The target, a PIN domain-containing protein from Sulfolobaceae, posed a problem of mixed chemistry. The site lay mostly on helices and partly on a loop, with aliphatic side chains and tyrosine rings set among lysines, carboxylates and asparagines. A binder had to cover the nonpolar parts without stripping water from charges it could not pair.

Target sequence: MENDRMGFSRDLKVLVDTNILLYVYDGLDPFNKVLEFLDYKPSFFIHSTVLRELDILFEKNKKGFIISSRIKIARKYLEVYKNLWNLINDYDDLPTDEALIRTALKHNMFIFTNDKELKNDAIKKGIGVLFLQNRSKIIKSLYPI

The starting design, a helical minibinder of 63 residues: MTEAERARAVAAAELLDLLDEAIRTGSPEALRRLDRHLEENDEYGFNEDDPWYIVYRAVRRQQ

This is the structural model for those sequences.
Amino acid sequence: MENDRMGFSRDLKVLVDTNILLYVYDGLDPFNKVLEFLDYKPSFFIHSTVLRELDILFEKNKKGFIISSRIKIARKYLEVYKNLWNLINDYDDLPTDEALIRTALKHNMFIFTNDKELKNDAIKKGIGVLFLQNRSKIIKSLYPI
Amino acid sequence: MTEAERARAVAAAELLDLLDEAIRTGSPEALRRLDRHLEENDEYGFNEDDPWYIVYRAVRRQQ
Repeated sequence: MENDRMGFSRDLKVLVDTNILLYVYDGLDPFNKVLEFLDYKPSFFIHSTVLRELDILFEKNKKGFIISSRIKIARKYLEVYKNLWNLINDYDDLPTDEALIRTALKHNMFIFTNDKELKNDAIKKGIGVLFLQNRSKIIKSLYPI
Repeated sequence: MTEAERARAVAAAELLDLLDEAIRTGSPEALRRLDRHLEENDEYGFNEDDPWYIVYRAVRRQQ
């Protein structure tokens, strides 16, 4: 028919932002949720600045049981699924959001995020974005996937 | 915090340590220790609504 691979090859690259990982505490399974959304398996990437941001958030909030638990669960999720994602460290001397934007441009990646500011910046630069709609766990894309 | 709430928190902390061991080793023995801990602490009602459950499910699927 007119479905021409829906605008994606089997090489879709998805860069996952910190806030998506923190949703695991709330019952989100982000890697499997993306796999259910797509007809094919993407390459997932976790940026070194996202890992550093988790470390910084943990140190700032370790006396807050709920907040530190959110970070601990995100870390365990990444470890248990280590075979599904790749580490990437381009531009890791920059703040996380800028590193994600530049990395996505360089490697033609989508960014998976619910941060409104990051989403808007990515859109302005023509970067594909995946996000969760209406506080539900329904993934939406701003570009054909 | 009540004594019951404190006891549950201790059991949950131990559960997280056992979960870390199961993730690190990938061993059936570590998973059995985790499952035994859940059985021994059944009175605390750990279930699929707990934050750690997605990770526990993932560990079991990989065994």

All structures and binding effects described here were predicted by computation, and none was measured. Each variant was made from, and compared with, the best design up to that point, called the baseline. Changes were always made in the binder.

At the outset, two binder helices met the target. On helix 1, L16 lay against target K76, D20 formed a salt bridge with that lysine, and I23 touched target K76, E79 and V80. On helix 3, P51 met target Y25, I54 covered the target's G27–D29 loop and Y77, and R57 paired with target D29. Binder V55, A58 and Q62 gathered around target V80.

The first variant, L16→W on helix 1, was computed to be unfavorable. The leucine had rested against target K76, whereas the tryptophan design could not be placed reliably on the target. The large indole may have been hard to accommodate in the starting design, which remained the baseline.

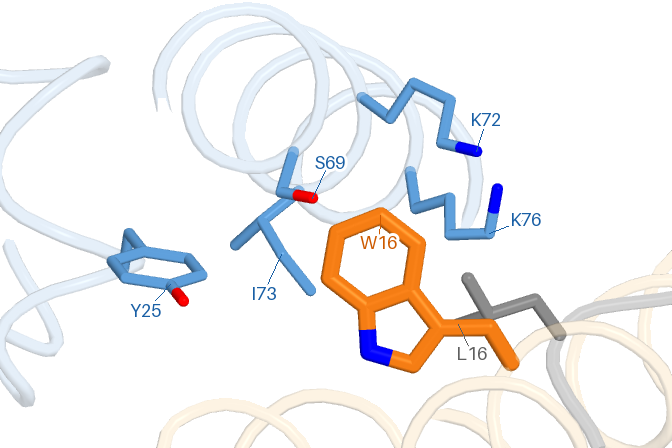
Binder L16→W near target Y25, K72, I73 and K76, with the old side chain in gray, the new one in orange and target residues in blue. In every panel, a dashed line is a polar contact in that particular model; the description keeps to bonds found in a majority of the models.

Combining L19→R with Q62→F also gave an unfavorable prediction, and neither change was kept. Binder L19 had only grazed target K76, while Q62 had lain against target V80 and hydrogen-bonded to its backbone. No trustworthy binding arrangement emerged. Arginine may have been repelled by the lysine, and a phenylalanine side chain cannot donate that hydrogen bond, but the two effects were not separated.

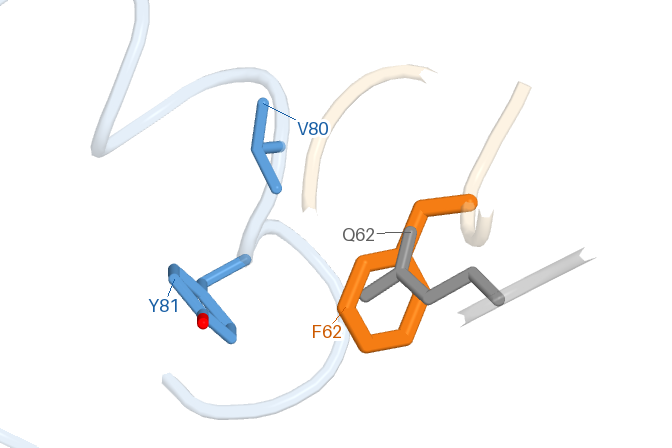
Binder Q62→F beside target V80 and Y81.

I23→M together with R57→E was computed to be unfavorable and was discarded. Binder I23 had covered target K76, E79 and V80, and binder R57 had formed a salt bridge with target D29. The variant's position on the target was uncertain. Reversing a charge opposite an aspartate was a plausible cause, though the more flexible methionine could also have contributed.

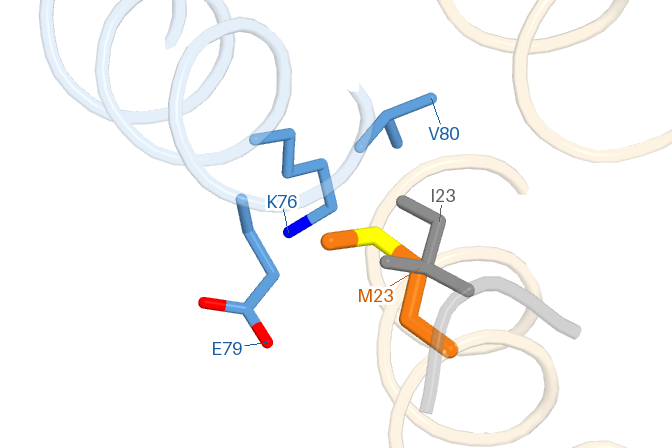
Binder I23→M with target K76, E79 and V80.

W52→L and V55→L, both on helix 3, were computed to be favorable and became part of the baseline. Position 52 only brushed target I73 before and after. At position 55, the longer leucine kept the valine's contacts with target K76 and Y77 and traded target V80 for I73. Elsewhere, binder V59 settled onto target V80 and binder R61 formed a salt bridge with target D29, while binder Q62 lost its hydrogen bond to the target backbone. Leucine's reach may have helped seat the helix, although this variant alone could not divide the credit.

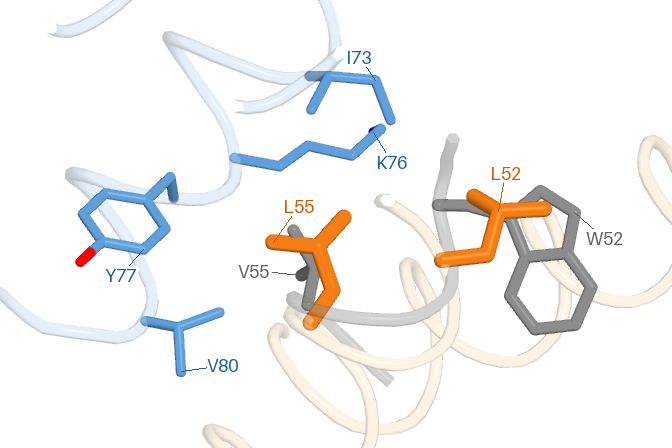
Binder V55→L and W52→L with target I73, K76, Y77 and V80.

The pair D49→G and Q62→M came out favorable in the computation, and both were carried forward. Binder D49, in a loop, gave up a salt bridge with target K137, leaving a glycine that just skimmed target D26 and G27. Binder Q62 had by then only a faint touch on target V80, Y81 and N83, whereas methionine packed against V80 and Y81. A flexible nonpolar chain may have suited that valine and aromatic ring better than an amide did, or glycine may have relaxed the loop.

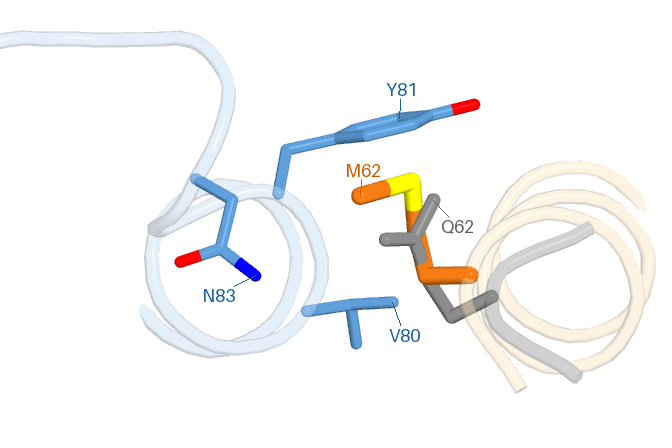
Binder Q62→M near target V80, Y81 and N83.

D20→F with L55→F was computed to be strongly unfavorable, so the baseline stood. Binder D20 had held target K76 through both packing and a salt bridge, and L55 had fitted among target I73, K76 and Y77. With two phenylalanines, no convincing complex was predicted. One change removed a charge partner and the other put a rigid ring where leucine had fitted, and either could have been responsible.

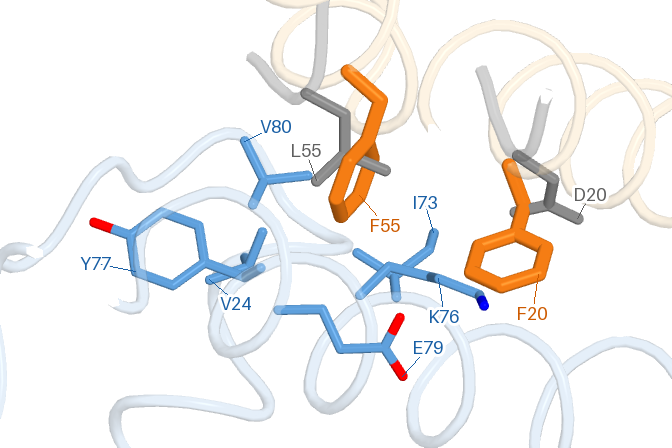
Binder L55→F and D20→F among target I73, K76, Y77, E79 and V80.

On its own, I54→V was computed to be favorable and was adopted. Valine, one carbon smaller, touched the same target residues as isoleucine had: G27, L28, D29 and Y77. The added contact came further along the helix, between binder R61 and target N32. The smaller side chain may have let helix 3 sit more comfortably against the loop, but the contacts at position 54 did not themselves explain the gain.

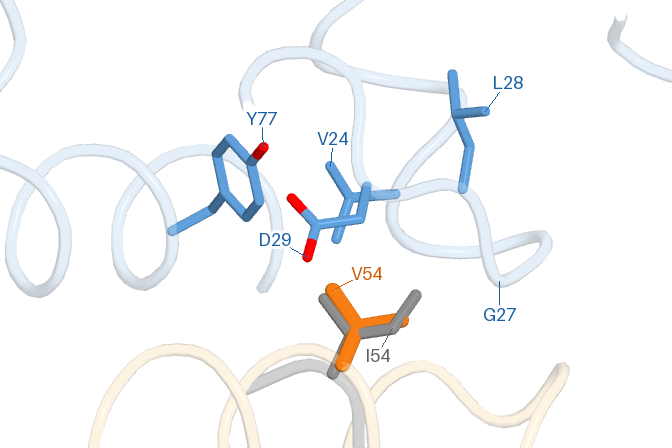
Binder I54→V against target V24, G27, L28, D29 and Y77.

For D20→T with A58→L, the prediction was strongly unfavorable, and both were dropped. Binder D20 had paired with target K76, and the methyl group of A58 had sat against target V80 and Y81. The variant found no well-defined place on the target. Threonine could not replace the aspartate's charge, and leucine may have been too large for a spot where the two proteins came close.

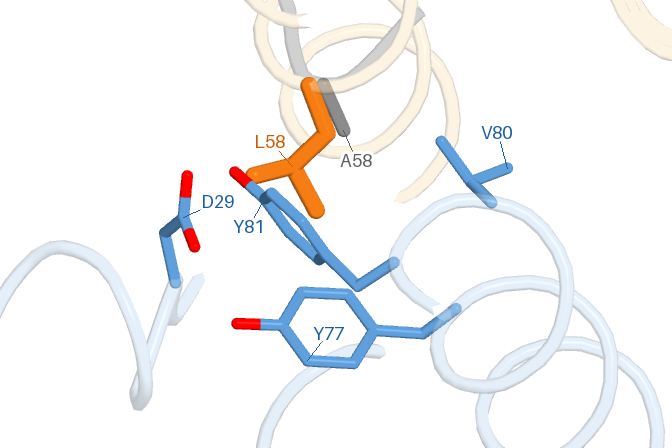
Binder A58→L, overlaid on the earlier design's pose, with target D29, Y77, V80 and Y81.

A58→M and R61→H were likewise computed to be highly unfavorable and were not retained. In the baseline, binder A58 touched target V80 and Y81, while R61 made a salt bridge to target D29, lay against N32 and hydrogen-bonded to Y81. The new contacts could not be assigned with confidence. Histidine, shorter and mostly neutral, was unlikely to reproduce the arginine's network, and methionine may have crowded the alanine's space.

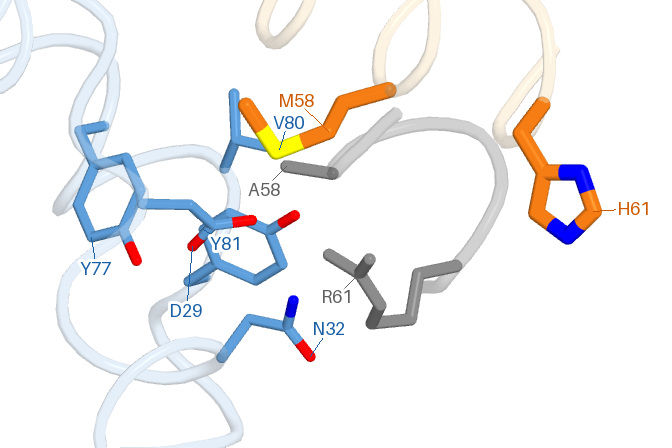
Binder A58→M and R61→H with target D29, N32, Y77, V80 and Y81.

The variant carrying D20→K and L55→I was computed to be unfavorable by a wide margin, leaving the baseline unchanged. Binder D20 had been the charge partner of target K76, and L55 had rested on target K76 and Y77. No reliable complex was obtained. Setting lysine opposite lysine probably turned attraction into repulsion, while isoleucine moved the branch point toward the backbone and may have fitted less well.

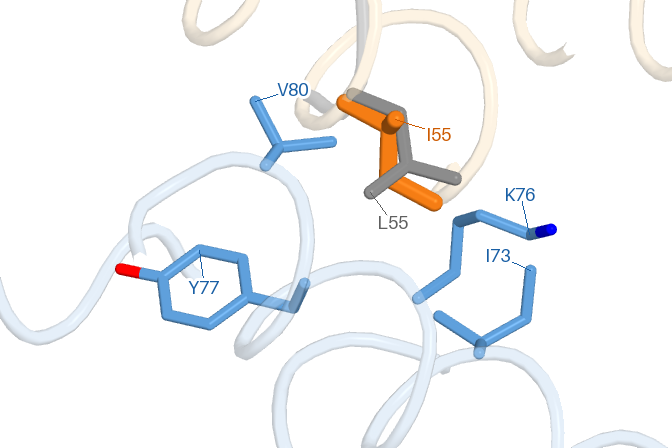
Binder L55→I, superimposed on the earlier design's pose, with target I73, K76, Y77 and V80.

I23→V with V59→L was computed to be favorable, which made this variant the baseline. Binder V23 kept the isoleucine's contacts with target E79 and V80, but L59 only grazed target V80, where valine had packed. Binder P51 gained target I73, and binder R61 added a hydrogen bond to target N32. Against that, binder A58 and M62 both left target V80, and binder D20 came near the like charge of target E79. This mixed exchange gave no clear reason for the improvement.

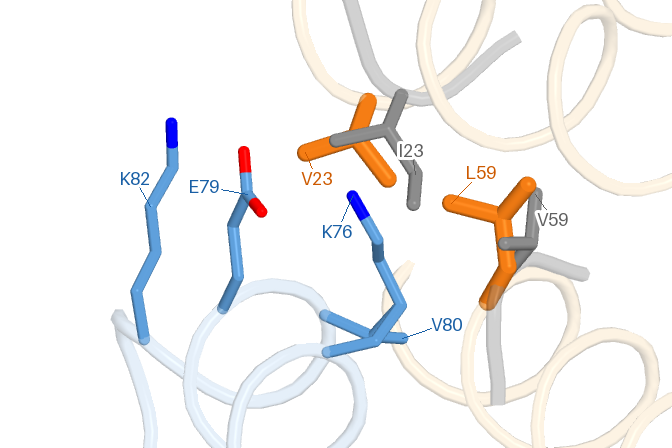
Binder I23→V and V59→L near target K76, E79, V80 and K82.

With V54→D and R61→E, the computed effect was strongly unfavorable, and neither was kept. Binder V54 had covered the target's G27–D29 loop and Y77, while binder R61 had engaged target D29, N32 and Y81. The variant could not be positioned with confidence. Both new carboxylates would have faced target D29, so repulsion probably compounded the lost packing and salt bridge.

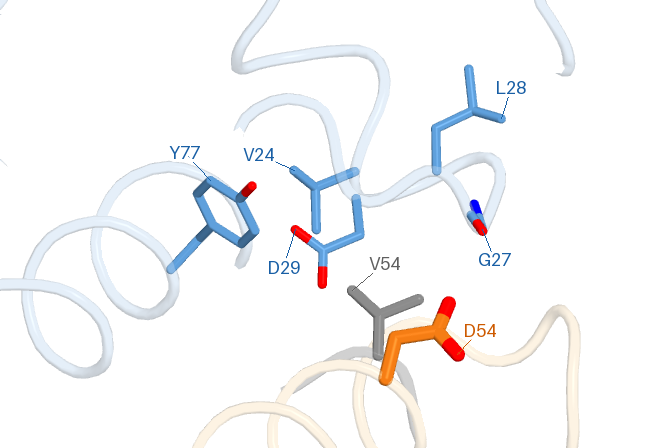
Binder V54→D, laid onto the earlier design's pose, with target V24, G27, L28, D29 and Y77.

L16→W, made again on this baseline, was computed to be favorable and was kept. The leucine no longer had any steady contact with the target, whereas tryptophan spread over target K72, I73 and K76. Binder V23 lost its contact with target V80. A broad indole can cover both an isoleucine and the hydrocarbon stems of lysines, which probably accounted for the gain. Since the same change had been unfavorable in the starting design, the intervening changes had apparently created a setting in which the ring could fit.

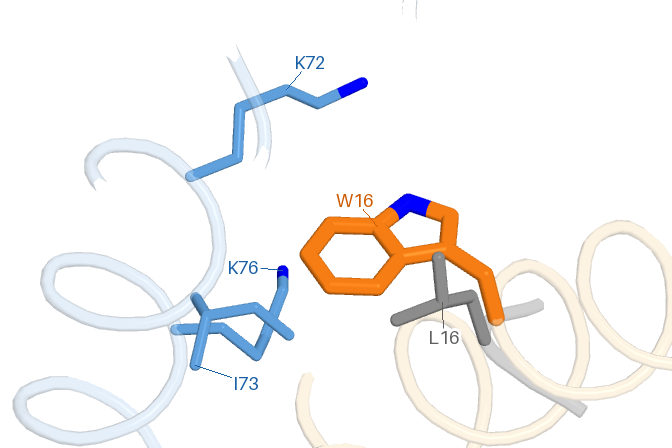
Binder L16→W with target K72, I73 and K76.

W16→K plus D20→L gave a highly unfavorable prediction, and the baseline stood. Binder W16 had covered target K72, I73 and K76, and binder D20 had paired with K76. No dependable arrangement replaced those contacts. The variant added a positive charge near two target lysines while removing a negative one, which probably made helix 1 a poor match.

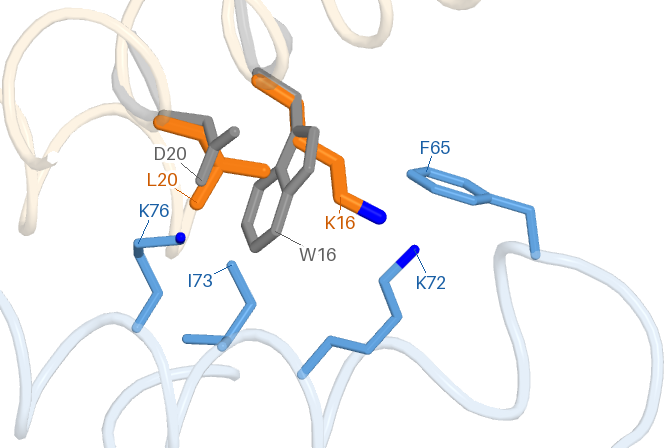
Binder W16→K and D20→L, overlaid on the earlier design's pose, with target F65, K72, I73 and K76.

G49→N and L55→K were computed to be strongly unfavorable and were set aside. Binder G49 had only skimmed target D26 and G27, whereas L55 had lain against target K76 and Y77. The new complex was too uncertain to read. Burying a positive charge beside target K76 was a plausible cost, though losing glycine's flexibility may also have mattered.

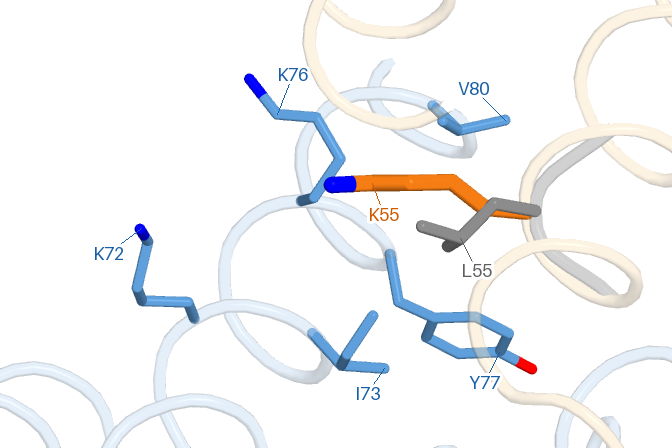
Binder L55→K, superimposed on the earlier design's pose, with target I73, K76, Y77 and V80.

For L55→I with R61→M, the computed effect was unfavorable, and both were dropped. Isoleucine kept target K76 but exchanged Y77 for I73. Methionine rested on target Y81 without the arginine's salt bridge to D29 or its hydrogen bonds to N32 and Y81. Binder V23 regained target V80, apparently too little to offset these losses.

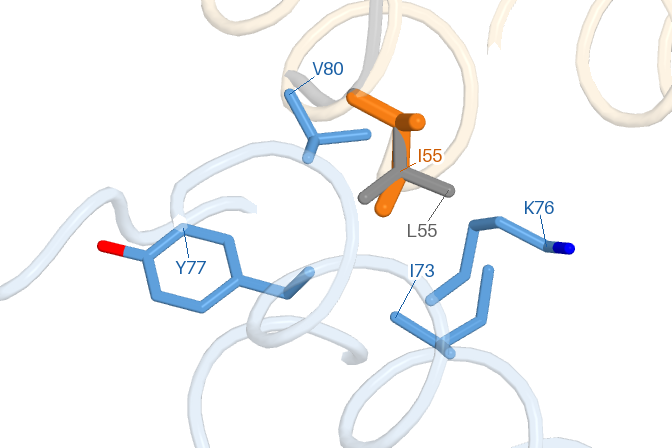
Binder L55→I among target I73, K76, Y77 and V80.

R61→P alone was computed to be unfavorable and was not adopted. The arginine's network with target D29, N32 and Y81 vanished, and proline made no lasting contact. Binder V23, A58 and L59 gained target V80, but binder M62 left target Y81 and N83, and binder D20 lost its packing against target K76. Proline, which lacks a backbone NH, may also have disturbed the end of helix 3.

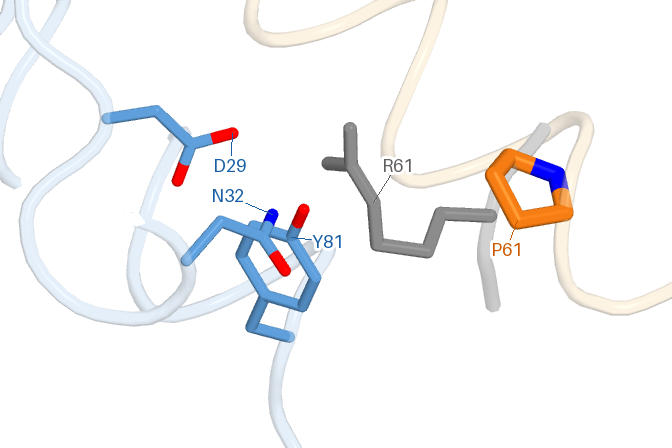
Binder R61→P with target D29, N32 and Y81.

L55→V, a return to the starting residue, came out unfavorable in the computation, so leucine stayed. Valine touched only target I73, where leucine had reached K76 and Y77. Binder L59 gained target V80, while binder D20 stopped packing against target K76. This isolated change supported the inference that leucine's reach mattered.

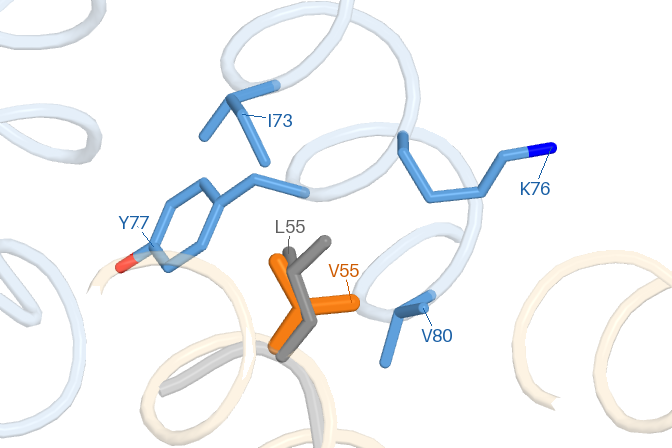
Binder L55→V near target I73, K76, Y77 and V80.

W16→Q with R61→T was computed to be strongly unfavorable and was discarded. Neither new side chain held onto the target, so the tryptophan's cover of target K72, I73 and K76 and the arginine's bonds to target D29, N32 and Y81 were gone. Binder D20 moved away from target E79 but lost its packing against K76, binder V54 left target V24, and binder L59 gained target V80. Weakening both helices' contacts at once may have explained the large loss.

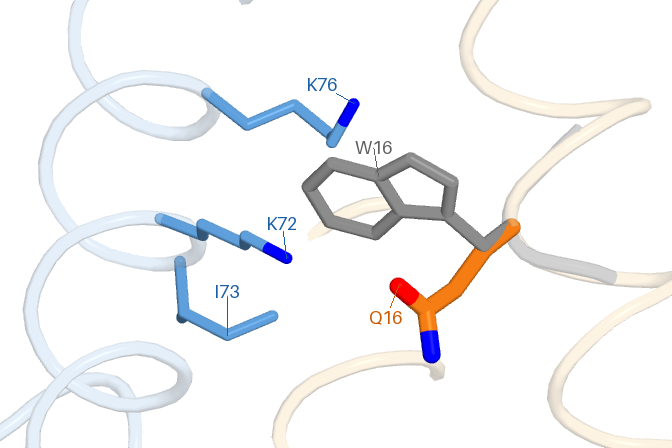
Binder W16→Q with target K72, I73 and K76.

The best design was therefore the baseline reached with the second L16→W, which also carried I23→V, D49→G, W52→L, I54→V, V55→L, V59→L and Q62→M. It was computed to be far more favorable than the start, with a confidently predicted interface.

Final sequence: MTEAERARAVAAAELWDLLDEAVRTGSPEALRRLDRHLEENDEYGFNEGDPLYVLYRALRRMQ

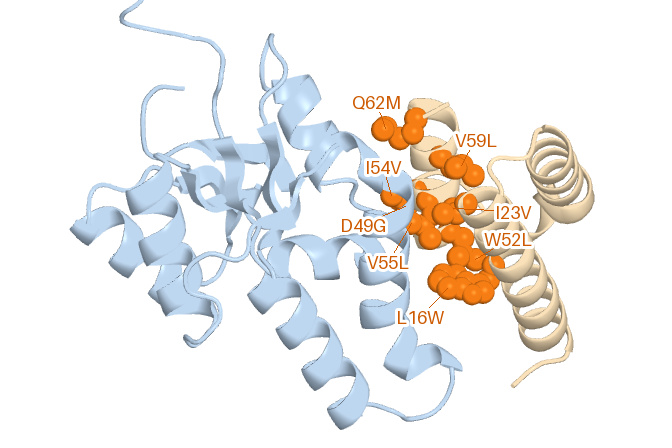
The whole final complex, with the target in pale blue, the binder in pale orange and side chains that differ from the start as orange spheres.

Overall, the predictions favored a fitted nonpolar center flanked by two salt bridges. On helix 3, that meant valine at 54 against the target's G27–D29 loop, leucine at 55 reaching target K76 and Y77, and alanine at 58 and methionine at 62 beside target Y81. The bridges came from aspartate at 20, facing target K76, and arginine at 61, which paired with target D29 and hydrogen-bonded to N32 and Y81. Tryptophan at 16, over target K72, I73 and K76, was favored only after other changes were in place. The predictions went against variants that removed either bridge, set like charges opposite target K76 or D29, enlarged position 58, or put a β-branched, aromatic or charged residue at 55, although most of those changes were tested only in pairs.